Side-chain changes in a nanobody designed against XisI

Target, the XisI protein from Armatimonadota: MKTVDELREAIRVVFAEWEKLPRLPSHWNVVGVSDTAHDRYTLNHINYKNDRYDSSLLAHLEIRDGKIWILTDNTEEGVATDLVREGVPKSLIVLGFYIPATREAGEFAVA

Starting nanobody (both chains are numbered sequentially, without an antibody numbering scheme): EVQLVESGGGLVQPGGSLRLSCAASGVTGRIITMGWFRQAPGKGREFVATHARYFLGGRTNYADSVKGRFTISRDNAGNSVYLQMNSLRAEDTAVYYCLFVTRDRGGSGKFYTYWGQGTQVTVSS

Modelled complex:
């Protein structure tokens, strides 16, 4: 059983670890943006090239009704894997980028 | 215990080609980023090319000074990275370093960065 605050902390820990990826001078890094007031969380790849920035979304998470909804996941291993490693039960994670029928066939929550 | 060994450097004439290799040993996690950097005498270490495997489908990026001439690649087993260098120029003269970022597969999920010892590339007539 996890409280909403425990879910927020799990997301914070996951993002903090991703932010430890090497920051290359003048090139790119990974940045987490957390809005705990609305429970919206994005993990972003920031690229700096030719005096311009470009950003790409790695993941978009929201907390809804006591569960973590993953709305976008562009990571190779899946950000749900990171959350489970941090102790979030699979029953509290919704792979929102799948339709409900696909979620029913999986190990995570349907909604 | 993780060791990265670069090879393939040497002396080459302008317009020539070299292929650098970097082999990792002792890795217990998953390699999620691979890269090449270079350092010319009296200058700082400069980005050349990276492959970010942590993105689904992977992401490759090149410094503008090498784009179109250099190609980063890797073997499917994931323990070696290569840099094919074509149309070499005098300004490409540098020590080339490979970089690997790994992620623990175990309980920690932590990221670790490793650098190679470097291989000299010299472009001279």
């Amino acid at each position: 059983m996890k409280t909403v605050d425990e879910l927020r902390e799990a997301i914070r820990v996951v993002f903090a670890e991703w932010e430890k990826l090497p920051r290359l001078p003048s090139h790119w890094n990974v940045v987490g943006v957390s809005d705990t007031a609305h429970d919206r969380y994005t993990l972003n790849h920031i690229n700096y090239k030719n005096d311009r920035y470009d950003s790409s979304l790695l993941a978009h998470l929201e907390i809804r009704d006591g569960k973590i909804w993953i709305l976008t996941d562009n990571t190779e291993e899946g950000v749900a894997t990171d959350l489970v490693r941090e102790g979030v039960p699979k029953s509290l994670i919704v792979l929102g980028f799948y339709i409900p029928a696909t979620r029913e066939a999986g190990e995570f929550a349907v909604a | 215990e993780v060791q990265l060994v670069e090879s393939g450097g040497g002396l080459v004439q302008p317009g020539g080609s070299l292929r650098l290799s970097c082999a990792a040993s002792g890795v217990t996690g998953r390699i999620i980023t691979m890269g090449w950097f270079r350092q010319a005498p009296g200058k700082g270490r400069e980005f050349v090319a990276t492959h970010a495997r942590y993105f689904l489908g992977g992401r490759t990026n090149y410094a503008d000074s090498v784009k179109g001439r250099f190609t980063i690649s890797r073997d499917n087993a994931g323990n070696s990275v290569y840099l094919q260098m074509n149309s070499l120029r005098a300004e490409d003269t540098a020590v080339y370093y490979c970089l690997f970022v790994t992620r623990d597969r175990g309980g920690s999920g932590k990221f670790y960065t490793y650098w190679g010892q470097g291989t000299q590339v010299t472009v001279s007539s």

All structures and effects on binding reported here came from computation rather than experiment.

The first variant, Y54->I + R103->E, was computed to be strongly unfavorable relative to the starting design. In CDR2, Y54 had packed against target W18, L21, W28, V30 and L58 and hydrogen-bonded to H45, while R103 in CDR3 had formed a salt bridge with target D82. No reliable pose emerged. Losing the ring and placing a negative charge near D82 could each have contributed.

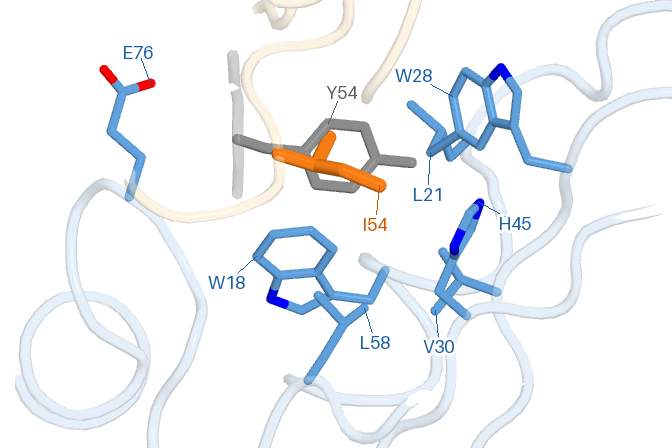
Y54->I near target W18, L21, H45 and L58, with the old side chain gray, the new one orange and target residues blue. Dashes in these pictures mark polar contacts in a single prediction; the discussion ignores those that don't recur across predictions.

In CDR3, S108->G + T113->L was computed to be favorable and was carried forward. Position 108 remained at the fringe of the interface, near target R85, and L113 packed on target P22 as threonine had. Binder R103 gained packing on target W18 and binder F111 on P22, although CDR3 lost contacts with target E17. Leucine may have suited the nonpolar proline better, but neither change was tested alone.

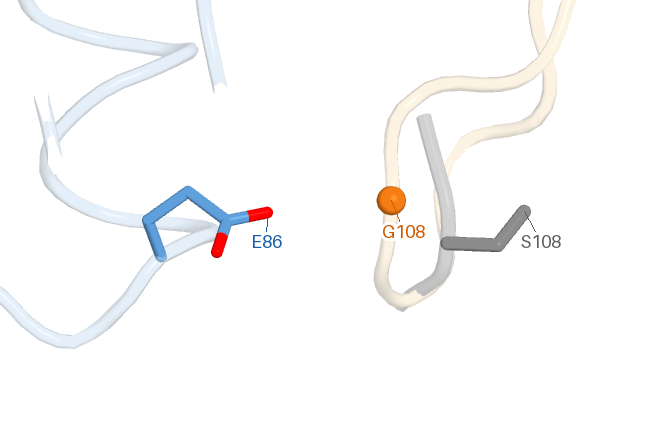
S108->G with target E86.

G57->E + R103->I, in CDR2 and CDR3, was predicted to be highly unfavorable against the best design so far and yielded no dependable pose. G57 had made no stable contact, whereas R103 had packed on target W18 and paired with D82. Isoleucine could not supply that salt bridge, and glutamate may have strained a loop that previously held glycine.

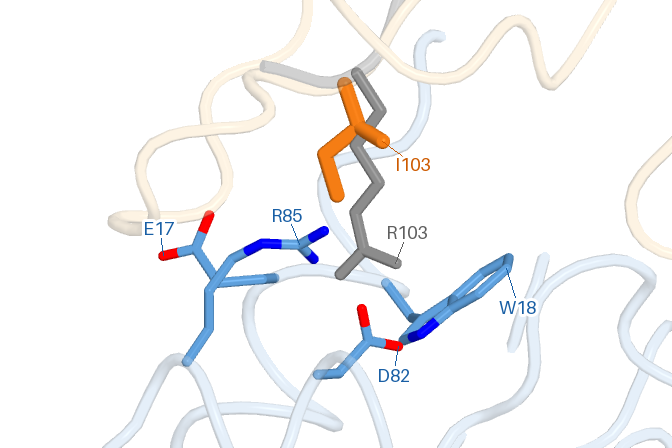
R103->I among target E17, W18, D82 and R85.

The single CDR2 change L56->K was computed to be favorable and joined the best design so far. Lysine kept the packing and backbone hydrogen bond with target N74, gave up packing on E76, and added a hydrogen bond to the backbone of D73. A long side chain ending in a positively charged donor probably suited this acidic stretch better than leucine.

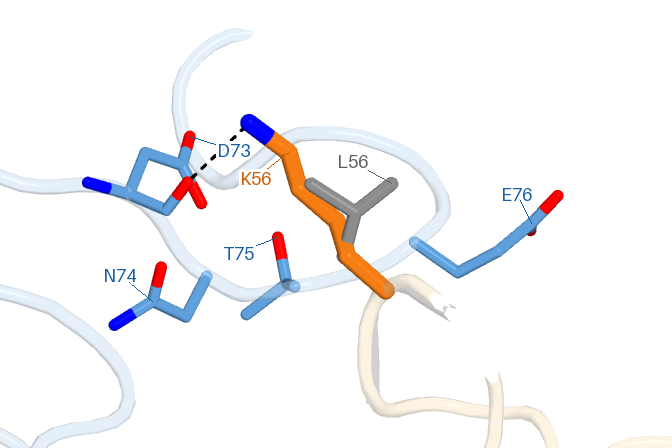
L56->K beside target D73, N74, T75 and E76.

Y54->T in CDR2 gave a strongly unfavorable prediction. Threonine still touched target W18, hydrogen-bonded to H45 and kept the backbone bond with E76, but it no longer packed on L21, H45 or L58. A new salt bridge from binder R53 to target E76 did not compensate. The value of tyrosine therefore appeared to lie mainly in the space its ring filled.

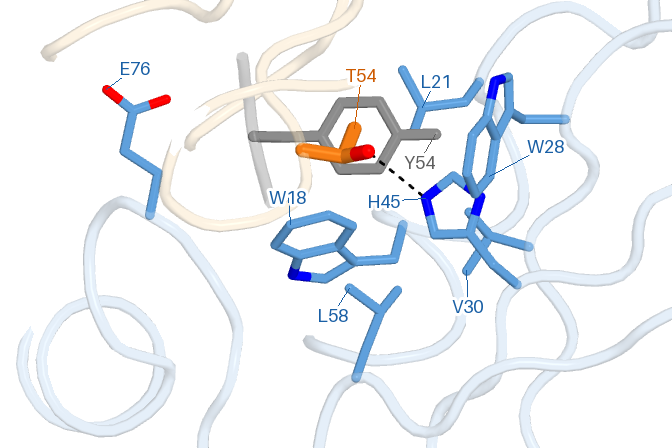
Y54->T with target W18, L21, H45, L58 and E76.

At the same position, Y54->S was also computed to be very unfavorable. The complex could not be modelled with confidence. Serine offered a hydroxyl but almost no nonpolar surface, and presumably left the pocket formed by target W18, L21, H45 and L58 unfilled.

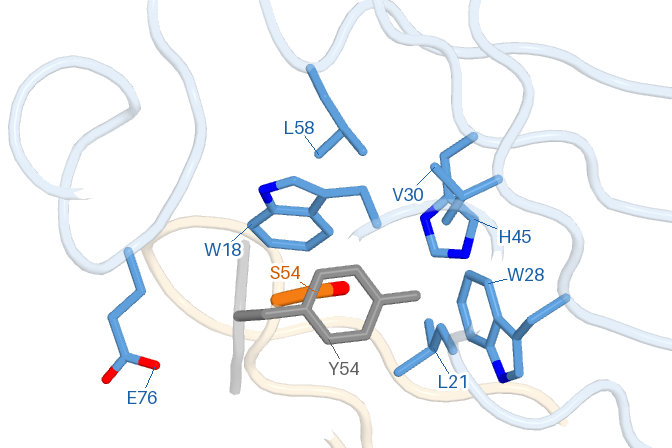
Y54->S with target W18, L21, H45 and L58.

Combining T33->I in CDR1 with A52->L + Y54->F in CDR2 was computed to be favorable, and all three changes were retained. Positions 33 and 52 had lacked stable contacts; now I33 packed on target L21 and L52 on target W28. F54 preserved the ring packing and the backbone bond with target E76 without the hydrogen bond to H45, so the hydroxyl seemed dispensable here. Binder D64 lost its salt bridge with target K49. Broader hydrophobic coverage was a plausible source of the gain, which could not be assigned to one change.

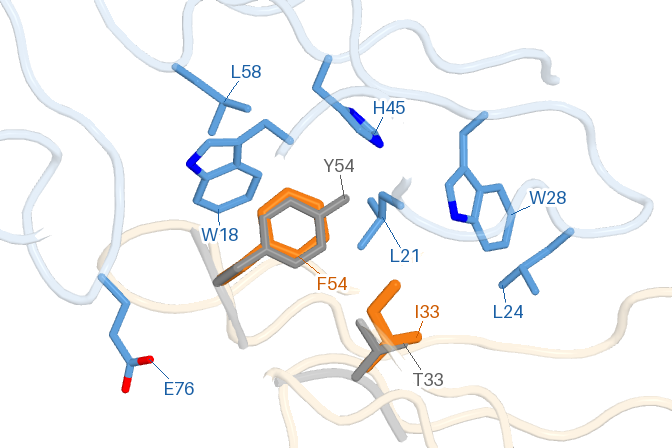
Y54->F and T33->I near target W18, L21, W28, H45 and L58.

The prediction for F55->L + R103->I, in CDR2 and CDR3, was sharply unfavorable. L55 still packed on target H45 and L58 but lost S56, and I103 made no lasting contact, giving up both W18 and the D82 salt bridge. Binder I33 and F37 also lost their packing on target L21 and L24. Both replacements probably lacked the reach of the residues they displaced.

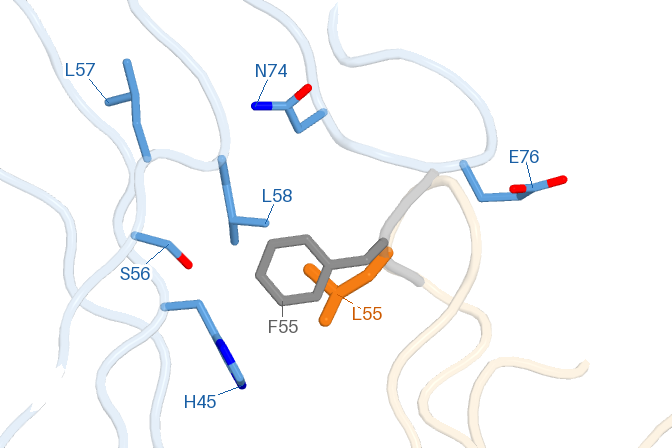
F55->L near target H45, S56 and L58.

A variant with L52->M + R59->P in CDR2 and G107->L + F111->R in CDR3 was computed to be strongly unfavorable, and its pose was too uncertain to interpret. Previously, L52 had packed on target W28, R59 had hydrogen-bonded to S56, G107 had grazed R85, and F111 had rested on W18, K20, L21 and P22. A charge on that largely nonpolar patch and a proline in CDR2 were both possible causes.

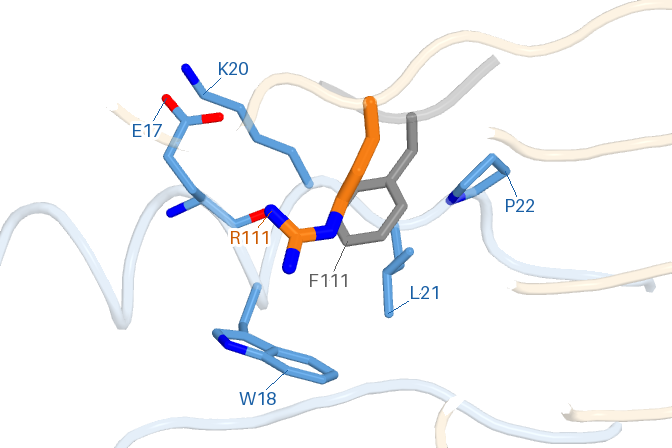
F111->R with target W18, K20, L21 and P22.

G106->S in CDR3 was computed to be essentially neutral and was not adopted. Neither residue held a steady contact with the target, consistent with a position that tolerated a small polar side chain. Elsewhere, binder D64 regained its salt bridge with target K49, while binder F37 lost packing on L24.

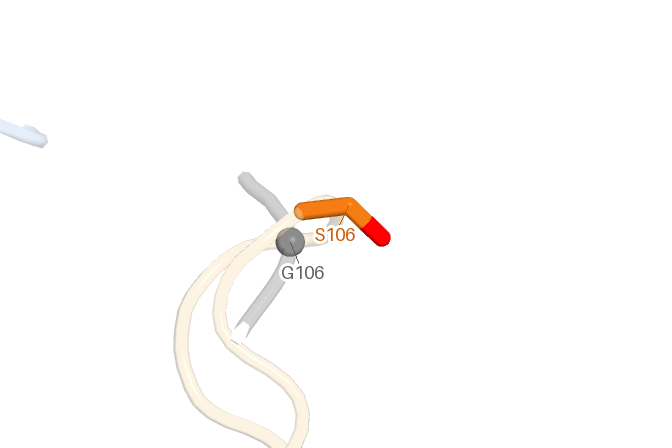
G106->S, with no target residue close enough to be drawn.

R53->Y in CDR2 with G109->Y + L113->N in CDR3 proved markedly unfavorable in the calculation. Position 53 remained marginal, and Y109 made new contacts, packing on target E17 and R85 and hydrogen-bonding to E86. However, N113 kept only P22 of the target P22 and L24 pair that leucine had covered, and binder I33 and F111 lost packing on L21 and P22, respectively. The added peripheral contacts apparently did not offset poorer coverage of this hydrophobic loop.

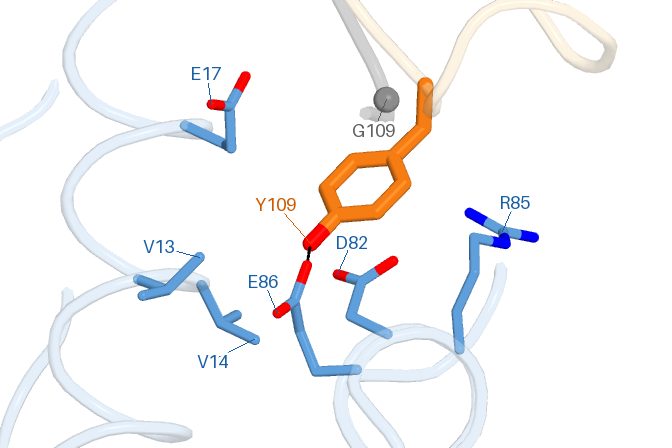
G109->Y near target E17, R85 and E86.

T50->S + F55->Y + R105->S + G108->T, spread over CDR2 and CDR3, made little predicted difference and was set aside. S50 still packed on target W28, and Y55 kept the packing of phenylalanine while adding a hydrogen bond to H45. S105 traded a salt bridge with target E77 for hydrogen bonds to E77 and R85, and position 108 stayed peripheral. The changes may all have been mild, or may have cancelled out.

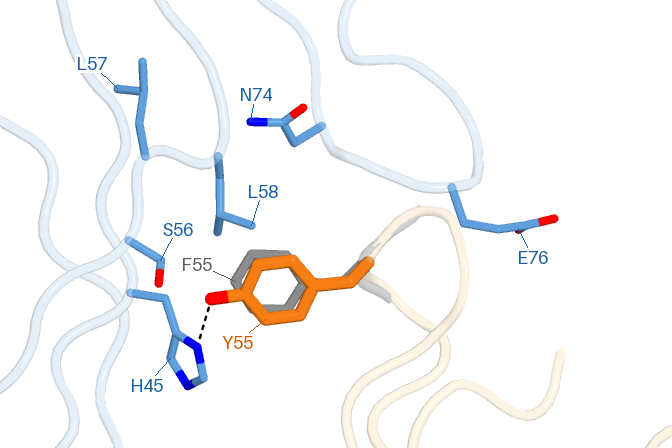
F55->Y with target H45, S56 and L58.

On its own, the CDR2 change L52->I was computed to be unfavorable. Both isomers packed on target W28, and binder F55 even gained packing on target N74, so the contacts did not explain the result. Branching next to the backbone may have fitted this site less well.

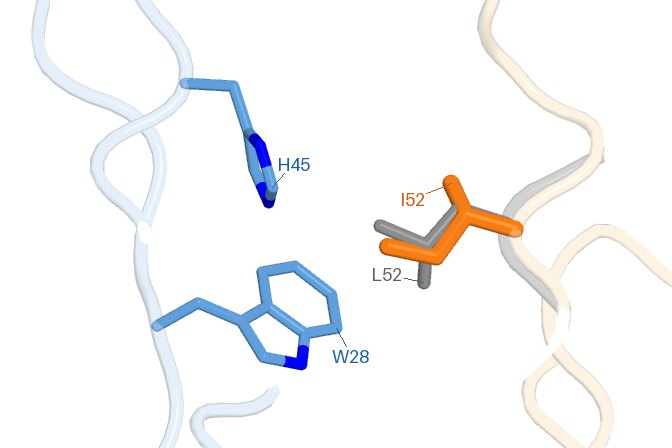
L52->I beside target W28 and H45.

G29->A + I32->V + R53->L + G106->S, spanning all three CDRs, was computed to be favorable and became the best design so far. A29 made no stable contact, while V32, L53 and S106 only brushed target L21, E76 and R85, respectively. The clearer differences lay elsewhere: the backbone of binder G57 hydrogen-bonded to target E76, and binder R103 added a salt bridge with E77, while binder R30 lost its bridge to E76. The benefit may thus have come indirectly, through loop positioning.

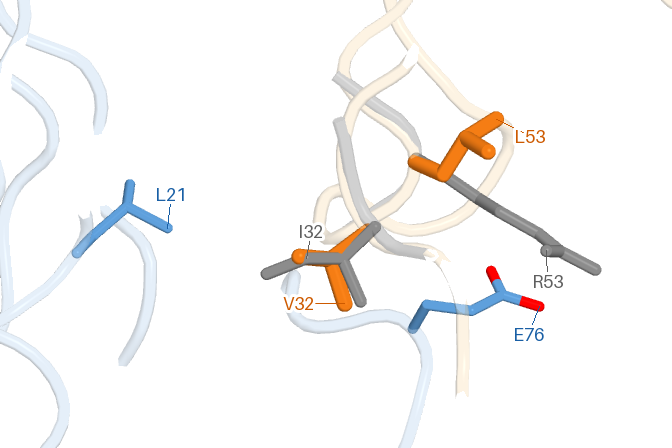
R53->L and I32->V with target L21 and E76.

For L53->F + F54->H in CDR2 with S106->G + F111->W in CDR3, the computed effect was strongly unfavorable. Positions 53 and 106 contributed little before or after, and W111 kept the old packing while adding target K20 and a hydrogen bond to the E17 backbone. H54 hydrogen-bonded to target H45 but lost packing on it and on L21. That smaller, more polar ring was a likely cause, in line with the earlier results at position 54.

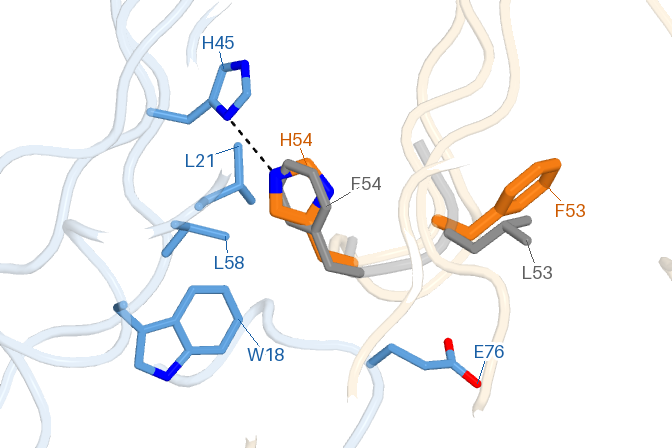
F54->H and L53->F near target W18, L21, H45, L58 and E76.

G108->K in CDR3 was predicted to be about neutral and was not kept. Lysine packed on target E17, which glycine had only skimmed, but formed no salt bridge with it. Binder R30 regained its bridge to target E76. Extra contact at this edge of the interface seemed to be worth little.

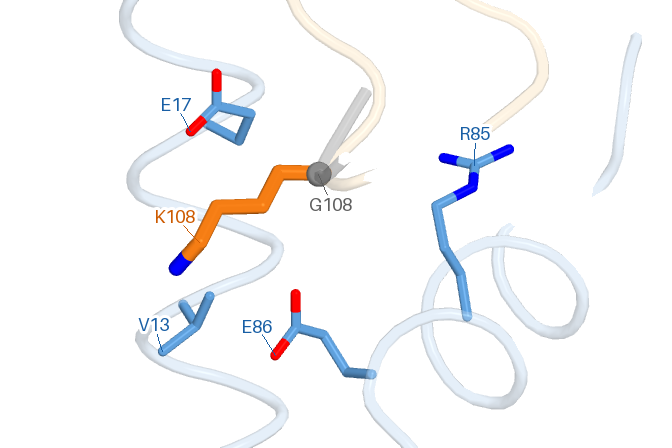
G108->K near target E17, R85 and E86.

R30->N + R59->T + G108->W + F111->D, across the three CDRs, was computed to be highly unfavorable. N30 replaced a salt bridge to target E77 with a hydrogen bond, and T59 lost the hydrogen bond to S56. W108 packed broadly on target V14, E17, D82 and R85, but D111 retained only glancing contact where phenylalanine had covered W18, L21 and P22. A carboxylate was probably a poor match for that nonpolar surface, although the other losses may have added to the penalty.

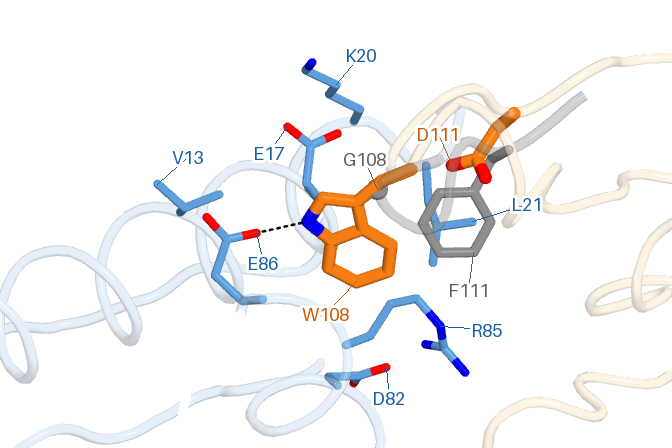
F111->D and G108->W near target E17, K20, L21, D82 and R85.

An unfavorable effect was computed for L52->I in CDR2 with S106->I + F111->G in CDR3. I52 lost its packing on target W28, I106 made no stable contact, and G111 gave up the packing on W18, L21 and P22. Since L52->I had already been unfavorable alone, the cost of removing the ring was unclear. The milder outcome than in the variants with arginine or aspartate at 111 suggested, without establishing, that a charge there cost more than a gap.

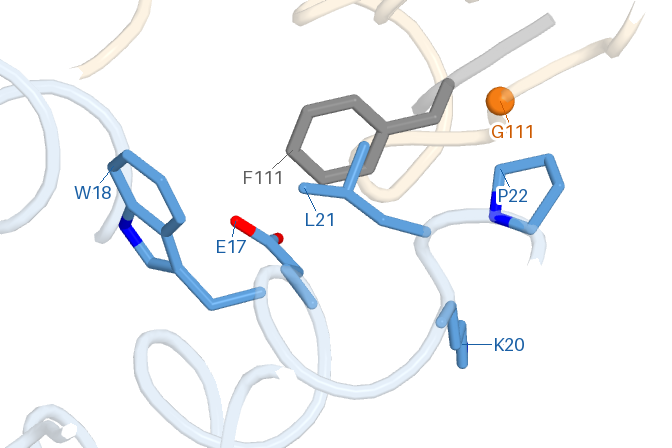
F111->G with target W18, L21 and P22.

R30->L + F54->Q + G108->R, one change in each CDR, was computed to be strongly unfavorable. L30 packed on target E77 without the salt bridge, while R108 formed a new one with target E86. Q54 kept target W18 and the backbone bond with E76 but lost L21, H45 and L58. This resembled the threonine variant and again pointed to an underfilled pocket.

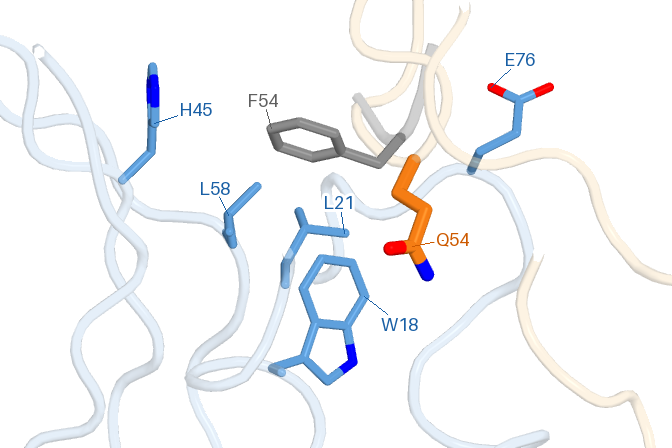
F54->Q with target W18, L21, H45, L58 and E76.

The best design overall carried G29->A + I32->V + T33->I + A52->L + R53->L + Y54->F + L56->K + G106->S + S108->G + T113->L. It was computed to be far more favorable than the starting design, with a confidently modelled interface.

Its sequence was: EVQLVESGGGLVQPGGSLRLSCAASGVTARIVIMGWFRQAPGKGREFVATHLLFFKGGRTNYADSVKGRFTISRDNAGNSVYLQMNSLRAEDTAVYYCLFVTRDRSGGGKFYLYWGQGTQVTVSS

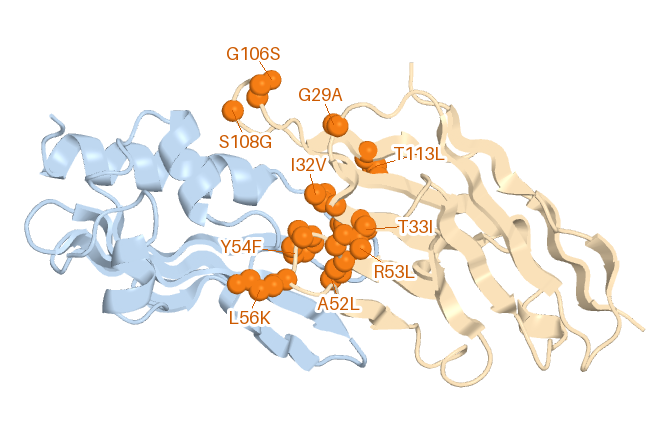
The whole final complex, with the target pale blue, the binder pale orange and side chains that differ from the start as orange spheres.

Overall, the predictions favored phenylalanine or tyrosine at binder position 54, filling the pocket of target W18, L21, H45 and L58, with an aromatic neighbor at 55 against H45, S56 and L58. They favored lysine over leucine at 56, beside target D73 and N74, and leucine over isoleucine at 52, against W28. With less direct evidence, they supported nonpolar coverage of the target loop containing L21, P22 and L24 by binder I33, F111 and L113, and arginines at 30 and 103 facing target E77 and D82.

The predictions argued most clearly against small or polar residues at binder position 54, even those able to hydrogen-bond to target H45. Variants that put a charge at 111 or removed R103 also fared poorly, though always alongside other changes. Added bulk at binder positions 108 and 109, facing target E17, R85 and E86, brought no predicted benefit in these variants and did not make up for lost hydrophobic packing.